# Side-chain edits to an antibody Fv facing an arginine-rich loop

A run of consecutive arginines poses an awkward problem for a binder. The side chains are long, flexible and well hydrated, and covering them means replacing their water with suitably placed partners. The site studied here, on a cyclic nucleotide-binding domain-containing protein from Desulfosarcina, has such a run in a loop, with tyrosines, small polar residues and a few carboxylates nearby.

Target sequence: MIDKSILKPIRFFEELSDLMLESISSISELRIYSSNTYLNRRRRSADYLYVILEGEVVLEIESLTGNIVPIETIGAGEVIGISSLIEPEKSEYLSDAKTLVPTKALRIRSDQLFVLFYQNFELGFLIMKKIAYITRLRLTQRTHPIPKI

Starting Fv: VH: DVQLQESGPSLVKPSQTLSLTCSVTGDLVRKKTWSWIRKFPGNRLEYMGYVLYDGNTHYNPSLKSRISITRDTSKNQYYLDLNSVTTEDTATYYCANGDLDYWGQGTLVTVSA VL: DIVLTQSPATLSVTPGNSVSLSCRASQSIDDNLHWYQQKSHESPRLLIKFADERMSGIPSRFSGSGSGTDFTLSINSVETEDFGMYFCQQDYGDPDTFGGGTKLEIK

In silico complex, binder last:
């Protein structure tokens, strides 16, 4: 369990009230990862959402010839493992997520998140709206790339 | 409710190809990642490799020149081929899912002349 | 390859007593350590994932702890059904590796 003040500056949570932040903080674990550490693997069930507090994570896939191909780099304030919220039953991550530098992240079980969403539909709406935006942005970048900020 | 069952020969001669089938019920091979693991005499377990939901494979580097994992999604099966076997490949072979929380019963394969 | 060293190799215990099984990694693997039980003539059964997360249906007398290089599986009040082999496994590095196992047997 972590203090909600850690959550306040995070862009992913920017629309949440103090009570909502308190709910999220009660199910969040702070994790510290060395560089070159896998947060998730494609073969694994998508049980966790990760929110990056500090550090840098690359999303990777393995090509047909066995080469590792980086597809996106994720930094502070961003999230990894959104598959855990989109296809919660028996879904697997779409890519590997590997740290490039020492990384501090929140790890949140998706099943516990859905319990909170059931208890507070406004929280569920705000989080899933953010997830939908991220999904659309990533789809747009693959088909019609947009300039970075 | 996911069940996995290995099948194939129990005896293989040196230099031949060891071929095993895993039949899956209660889930779809095309939607998930599926693994092969083996246990040598003396209780040493070795992770051999897996096939992803998109058909891509990953193999233990120690086996990479000899191993092939394939699947037939219409039969809901996936397969292990291990080429050029020696007596050191004698082991109990297990199929399992990607999380390694569902395993088959295992099949003993002996490699001997 | 990342080596997982389990100790002791054999642990004899009277039912009702508590035990701890050790798994030590040759390098930090953060929390990417998983525990399995294998009884005679059975396939492995996942007990604990990510060092401390007990799988559904696993009795509460089983618990896991540790991070980095040193990990422990604890069994409070061992029952007769708990005897068998216990393996740790890591998926931090490539390839996945397993420990050599600890045999839990009746004293």
């Amino acid at each position: 369990m972590i203090d909600k003040s850690i959550l306040k500056p995070i862009r992913f949570f920017e629309e949440l009230s103090d009570l909502m932040l308190e709910s999220i903080s009660s199910i969040s674990e702070l994790r510290i990862y060395s560089s070159n550490t896998y947060l998730n693997r494609r073969r694994r069930s998508a049980d966790y959402l990760y929110v990056i507090l500090e550090g840098e994570v690359v999303l990777e896939i393995e090509s047909l010839t066995g080469n590792i191909v980086p597809i996106e780099t994720i930094g502070a304030g961003e999230v990894i493992g959104i598959s855990s919220l989109i296809e919660p039953e028996k879904s697997e991550y779409l890519s590997d997520a590997k740290t490039l530098v020492p990384t501090k992240a929140l790890r949140i079980r998706s099943d516990q998140l859905f319990v909170l969403f059931y208890q507070n539909f406004e929280l569920g709406f705000l989080i899933m709206k953010k997830i939908a935006y991220i999904t659309r942005l990533r789809l747009t970048q693959r088909t019609h790339p947009i300039p970075k900020i | 409710d996911v069940q996995l069952q290995e099948s194939g020969p129990s005896l293989v001669k040196p230099s031949q190809t060891l071929s095993l089938t895993c039949s899956v019920t209660g889930d779809l091979v095309r939607k998930k990642t599926w693994s092969w693991i083996r246990k040598f005499p003396g209780n040493r377990l070795e992770y051999m490799g897996y096939v992803l939901y998109d058909g891509n494979t990953h193999y233990n580097p120690s086996l990479k020149s000899r191993i092939s994992i394939t699947r037939d999604t219409s039969k809901n099966q996936y397969y292990l081929d291990l080429n050029s076997v020696t007596t050191e490949d004698t082991a109990t072979y297990y199929c399992a899912n990607g999380d390694l929380d569902y395993w088959g019963q295992g099949t003993l394969v002996t490699v001997s002349a | 390859d990342i080596v997982l060293t389990q100790s002791p190799a054999t642990l004899s215990v009277t039912p009702g007593n508590s035990v701890s099984l050790s798994c030590r990694a040759s390098q930090s693997i953060d929390d990417n350590l998983h525990w399995y039980q294998q009884k005679s003539h059975e396939s492995p059964r996942l007990l604990i994932k990510f060092a401390d997360e007990r799988m559904s249906g696993i009795p509460s007398r089983f618990s896991g702890s540790g991070s980095g290089t040193d990990f422990t599986l604890s069994i409070n009040s061992v029952e007769t059904e708990d005897f068998g082999m216990y393996f740790c496994q890591q998926d931090y590095g490539d390839p996945d590796t397993f420990g050599g196992g600890t045999k839990l047997e009746i004293k």

Binder residues carry the prefix H: for the heavy chain or L: for the light chain, and unprefixed residues belong to the target. Numbering is sequential along each chain and follows no antibody scheme. All structures were predicted by computer, and every outcome was calculated from the modelled interface, not measured. Each mutant was compared with the reference, the best design up to that point, which at first was the starting Fv.

## H:Asp54Trp

The H:Asp54Trp mutant, edited in CDR-H2, ranked lower than the reference. The aspartate had only grazed Arg42, and the tryptophan could not be placed reliably, so the contacts offered little explanation. Losing a negative charge near the arginines or adding a bulky ring could have been responsible.

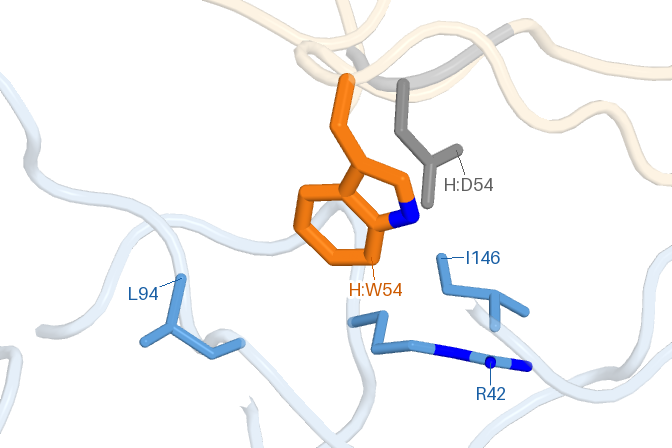
H:Asp54Trp beside Arg42, Leu94 and Ile146, with the old side chain in gray, the new one in orange and target residues in blue. Each close-up shows one of several predicted models, with close polar atoms joined by dashes; the text counts only contacts that most of the models share.

## L:Asp91Gln

In CDR-L3, L:Asp91Gln was predicted to be deleterious. The aspartate had lain against Arg44 and formed a salt bridge with it, while its backbone hydrogen-bonded to Arg41. The model gave no dependable arrangement for the glutamine. An amide can hydrogen-bond to arginine but cannot offset its charge, which may account for the loss.

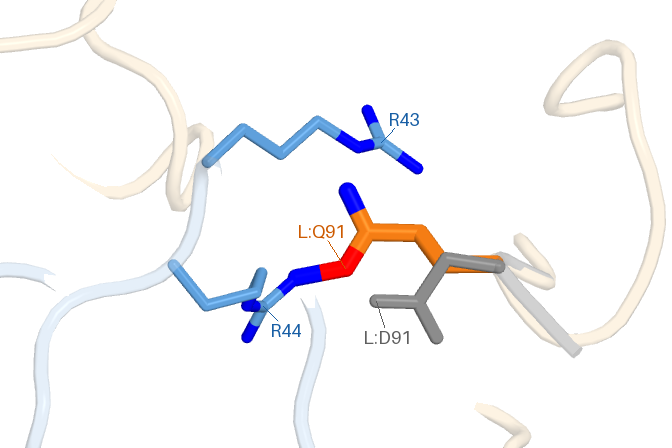
L:Asp91Gln with Arg43 and Arg44.

## L:Asp30Ser

The CDR-L1 edit L:Asp30Ser scored about level with the reference and was not kept. The aspartate had rested on Tyr33 and hydrogen-bonded to Thr37, whereas the serine made no lasting contact. Elsewhere, the backbone of H:Gly98 gained a hydrogen bond to Arg43. Either the lost contacts were worth little or this gain compensated for them.

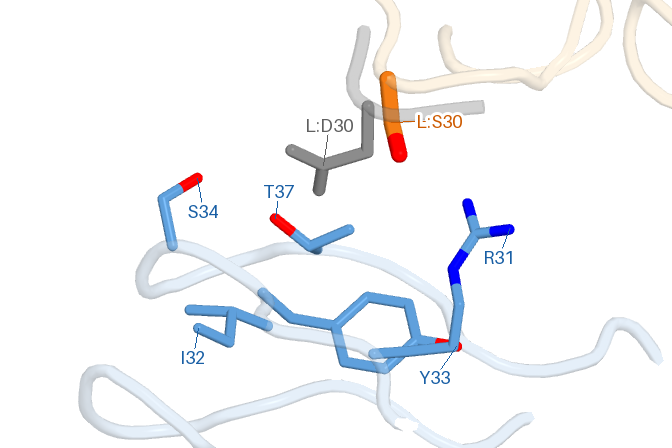
L:Asp30Ser with Arg31, Tyr33, Ser34 and Thr37.

## H:Asp99Glu

With H:Asp99Glu in CDR-H3, the modelled interface deteriorated sharply. The aspartate had fitted against Arg44 and Ser45, hydrogen-bonding to both the side chain and backbone of Ser45 and, through its own backbone, to Arg44. No trustworthy geometry emerged for the glutamate. Since the charge was unchanged, the likely fault was the extra methylene, which would push the carboxylate out of register with these partners.

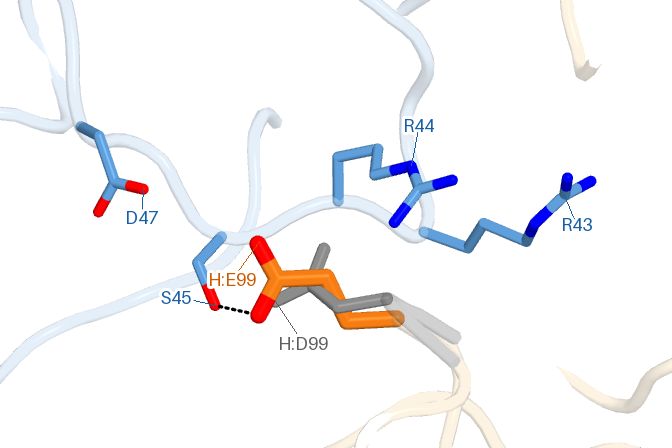
H:Asp99Glu with Arg43, Arg44, Ser45 and Asp47.

## H:Asp99Trp

H:Asp99Trp scored far below the reference. Its structure was too uncertain to assign contacts, but an indole is much larger than aspartate and lacks the oxygens available to Ser45. Together with the glutamate result, this suggested a position with strict limits on size and hydrogen-bond geometry.

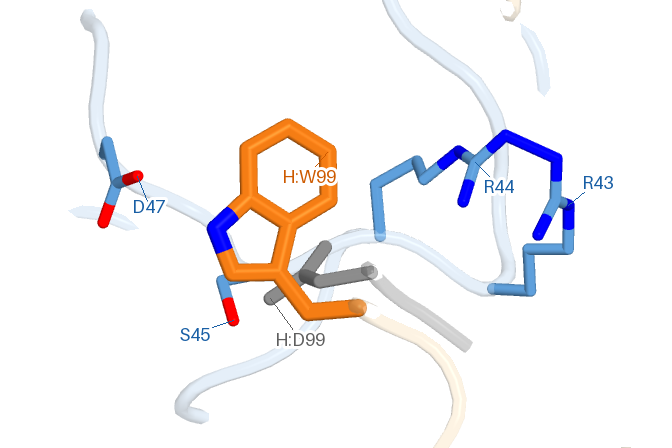
H:Asp99Trp with Arg43, Arg44, Ser45 and Asp47.

## L:Asp91Asn

L:Asp91Asn was predicted to be strongly deleterious. Asparagine nearly matches aspartate in shape but cannot form the salt bridge to Arg44, and it found no reliable placement. Both neutral amides had now ranked lower here, pointing to charge as the important property. The contacts did not show why asparagine fared worse than glutamine.

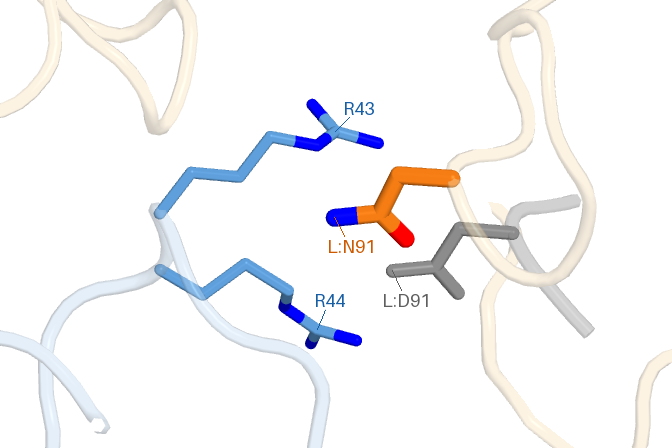
L:Asp91Asn with Arg43 and Arg44.

## H:Lys32Arg

In CDR-H1, H:Lys32Arg was predicted to be neutral, and the lysine stayed. Both residues hydrogen-bonded to the backbone of Lys90. The lysine leaned on Glu92 and the arginine on Lys90, and in the mutant L:Tyr92 gained a hydrogen bond to the Asn36 backbone. Either long, basic donor appeared adequate for this role.

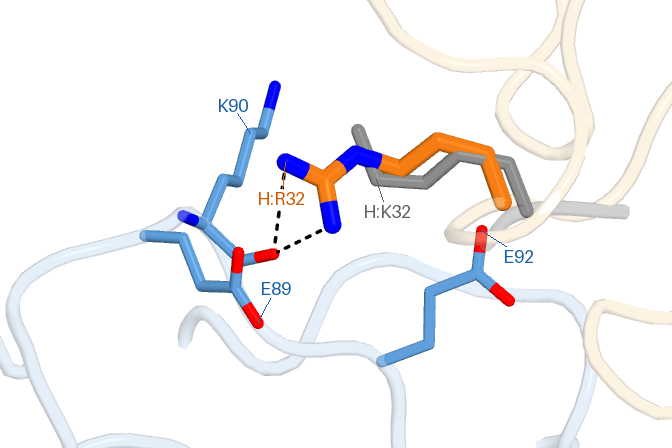
H:Lys32Arg with Glu89, Lys90 and Glu92.

## L:Asp91Glu

The L:Asp91Glu mutant ranked higher and became the reference. Glutamate kept the backbone hydrogen bond to Arg41 and formed salt bridges with both Arg43 and Arg44, where aspartate had bridged only to Arg44. The added length probably let one carboxylate serve two arginines, although the same lengthening had been very costly at H:Asp99. Farther away, L:Asp30 gained hydrogen bonds to Ser34 and L:Asp52 paired with Arg31, while H:His58 lost its hydrogen bond to Glu62.

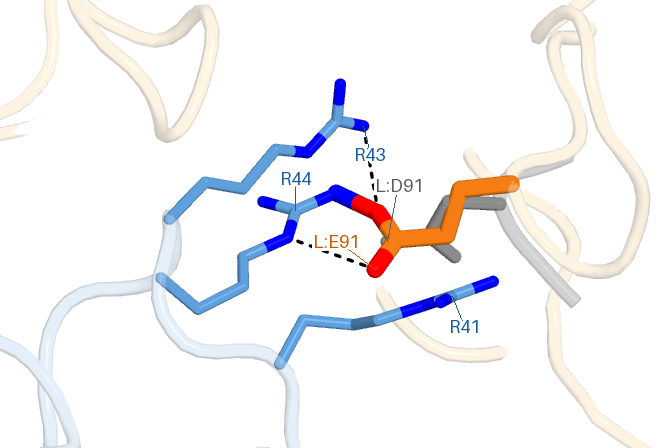
L:Asp91Glu with Arg41, Arg43 and Arg44.

## L:Glu91Tyr

L:Glu91Tyr ranked far lower than the new reference. The edit removed the carboxylate bridging Arg43 and Arg44, and the tyrosine's position remained uncertain. Aromatic rings can stack with arginine, but that was apparently no substitute here. Every uncharged residue tried at this position had lost to an acidic one.

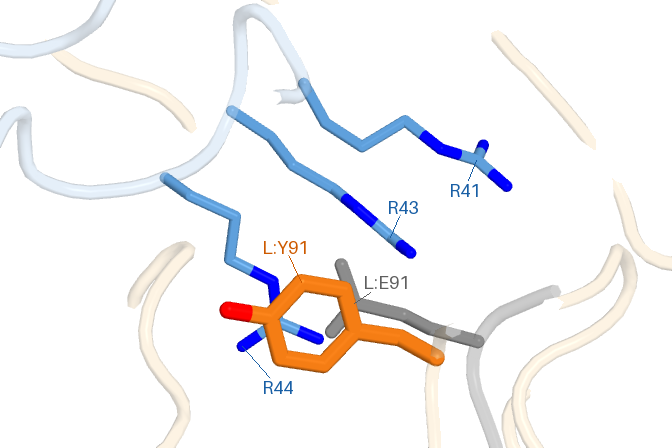
L:Glu91Tyr with Arg41, Arg43 and Arg44.

## L:Glu53Phe

The modelled interface deteriorated with L:Glu53Phe in CDR-L2. In the reference, the glutamate touched Tyr48, hydrogen-bonded to it and formed a salt bridge with Arg107. Phenylalanine lay against Tyr48 and Arg109 but made neither polar interaction, and L:Asp30 lost its bond to the Ser34 backbone. The new packing seemingly did not repay those losses.

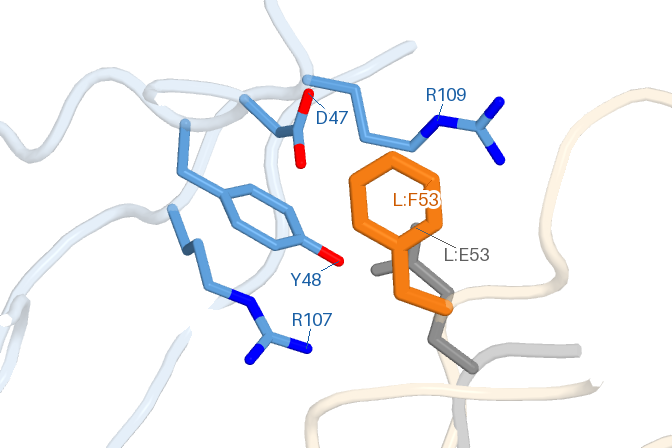
L:Glu53Phe with Asp47, Tyr48, Arg107 and Arg109.

## H:Tyr50Asp

The CDR-H2 mutant H:Tyr50Asp scored far below the reference. The tyrosine had lain against Arg43, and the aspartate could not be modelled with confidence. A nearby arginine was thus no guarantee that an acid would help. The short side chain probably removed a supporting surface, and Arg43 already had acidic partners in L:Glu91 and L:Asp96.

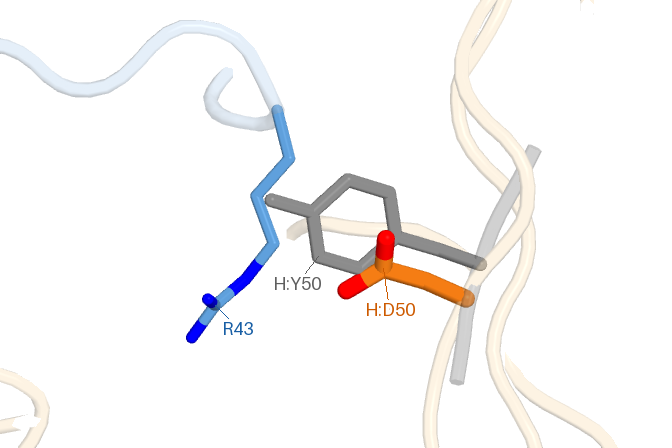
H:Tyr50Asp with Arg43.

## L:Tyr92Asn

L:Tyr92Asn, in CDR-L3, was predicted to be beneficial and was carried forward alongside L:Glu91. The tyrosine had rested on Thr37, with a backbone hydrogen bond to Arg41. Asparagine gave up that bond but still touched Thr37 and hydrogen-bonded to the backbones of Asn36 and Tyr38. A compact amide seemed well matched to this exposed stretch of main chain. In addition, L:Asn32 gained a bond to the Tyr38 backbone and H:His58 recovered its bond to Glu62, while H:Asp99 lost its packing against Arg44.

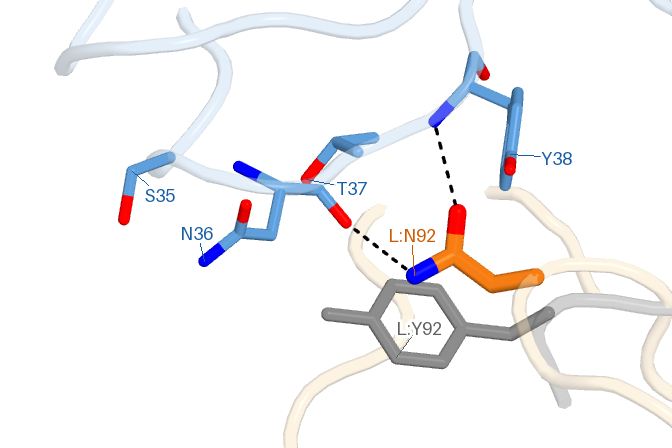
L:Tyr92Asn with Ser35, Asn36, Thr37 and Tyr38.

## H:Tyr50Arg

H:Tyr50Arg left the ranking essentially unchanged and was not adopted. Like the tyrosine, the arginine lay against Arg43, though it brought positive charge close to Arg41 and Arg43. H:Asp99 and L:Phe50 gained contact with Arg44, and L:Glu91 packed against Arg43 as H:Leu52 ceased to. Set beside the aspartate result, this suggested that a large packing surface mattered more here than complementary charge.

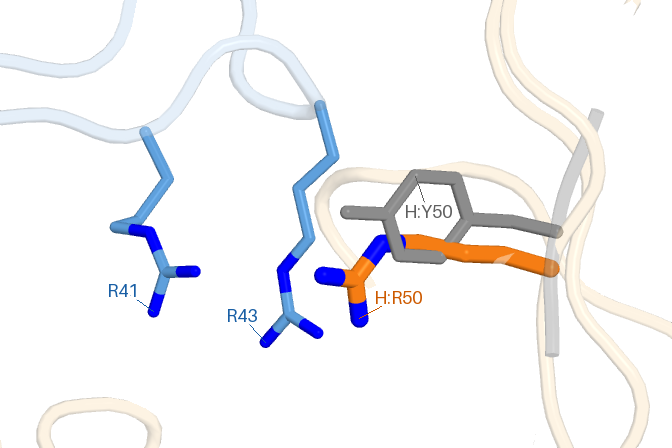
H:Tyr50Arg with Arg41 and Arg43.

## L:Asp31Phe

With L:Asp31Phe in CDR-L1, the modelled interface improved, and the edit was kept. The aspartate had formed a salt bridge with Arg31, whereas the phenylalanine settled against Tyr33, Thr37 and Leu39. Covering this largely nonpolar patch was probably worth more than the ion pair. New packing also appeared between H:Lys32 and Lys90, L:Phe50 and Arg44, and L:Glu91 and Arg43. H:Asp99 lost its backbone bond to Arg44 and its packing against Ser45, and L:Asp30 lost its hydrogen bond to Thr37.

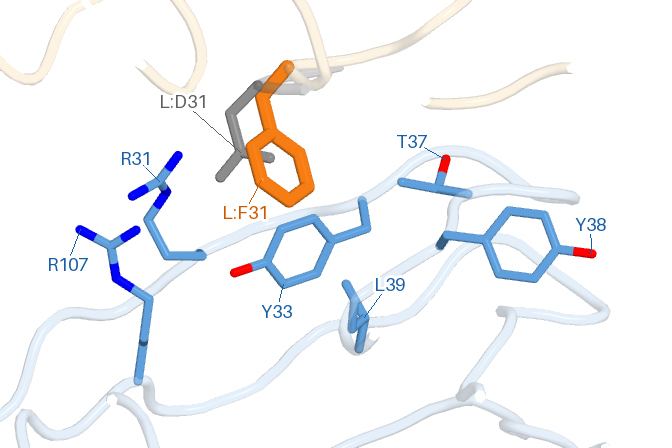
L:Asp31Phe with Arg31, Tyr33, Thr37 and Leu39.

## The final design and what the predictions favor

The best design combined L:Asp91Glu, L:Tyr92Asn and L:Asp31Phe with an unchanged heavy chain. It ranked far higher than the starting Fv, and its interface was predicted with confidence.

Final Fv: VH: DVQLQESGPSLVKPSQTLSLTCSVTGDLVRKKTWSWIRKFPGNRLEYMGYVLYDGNTHYNPSLKSRISITRDTSKNQYYLDLNSVTTEDTATYYCANGDLDYWGQGTLVTVSA VL: DIVLTQSPATLSVTPGNSVSLSCRASQSIDFNLHWYQQKSHESPRLLIKFADERMSGIPSRFSGSGSGTDFTLSINSVETEDFGMYFCQQENGDPDTFGGGTKLEIK

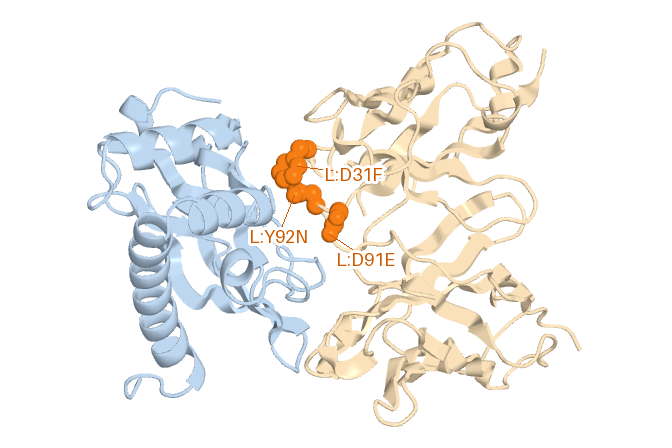
The whole final complex, with the target in pale blue, the binder in pale orange and the side chains that differ from the start as orange spheres.

At the arginine loop, the predictions favored carboxylates of particular lengths: glutamate at L:91 to reach both Arg43 and Arg44, and aspartate at H:99 to hydrogen-bond with Ser45 while pairing with Arg44. They also favored a large side chain, tyrosine or arginine, at H:50 against Arg43. Salt bridges from H:Asp54 to Arg42 and from L:Asp96 to Arg43 added to this network in the final model, although L:Asp96 was never varied.

Beside the arginines, the preferred residues were an aromatic at L:31 over Tyr33, Thr37 and Leu39, a small amide at L:92 for the backbones of Asn36 and Tyr38, and a glutamate at L:53 for Tyr48 and Arg107. Serine at L:30 and arginine at H:32 were tolerated. The predictions argued against removing the charge at L:91, enlarging H:Asp99, replacing H:Asp54 or L:Glu53 with an aromatic ring, and putting a short acid at H:50 merely because an arginine lay nearby.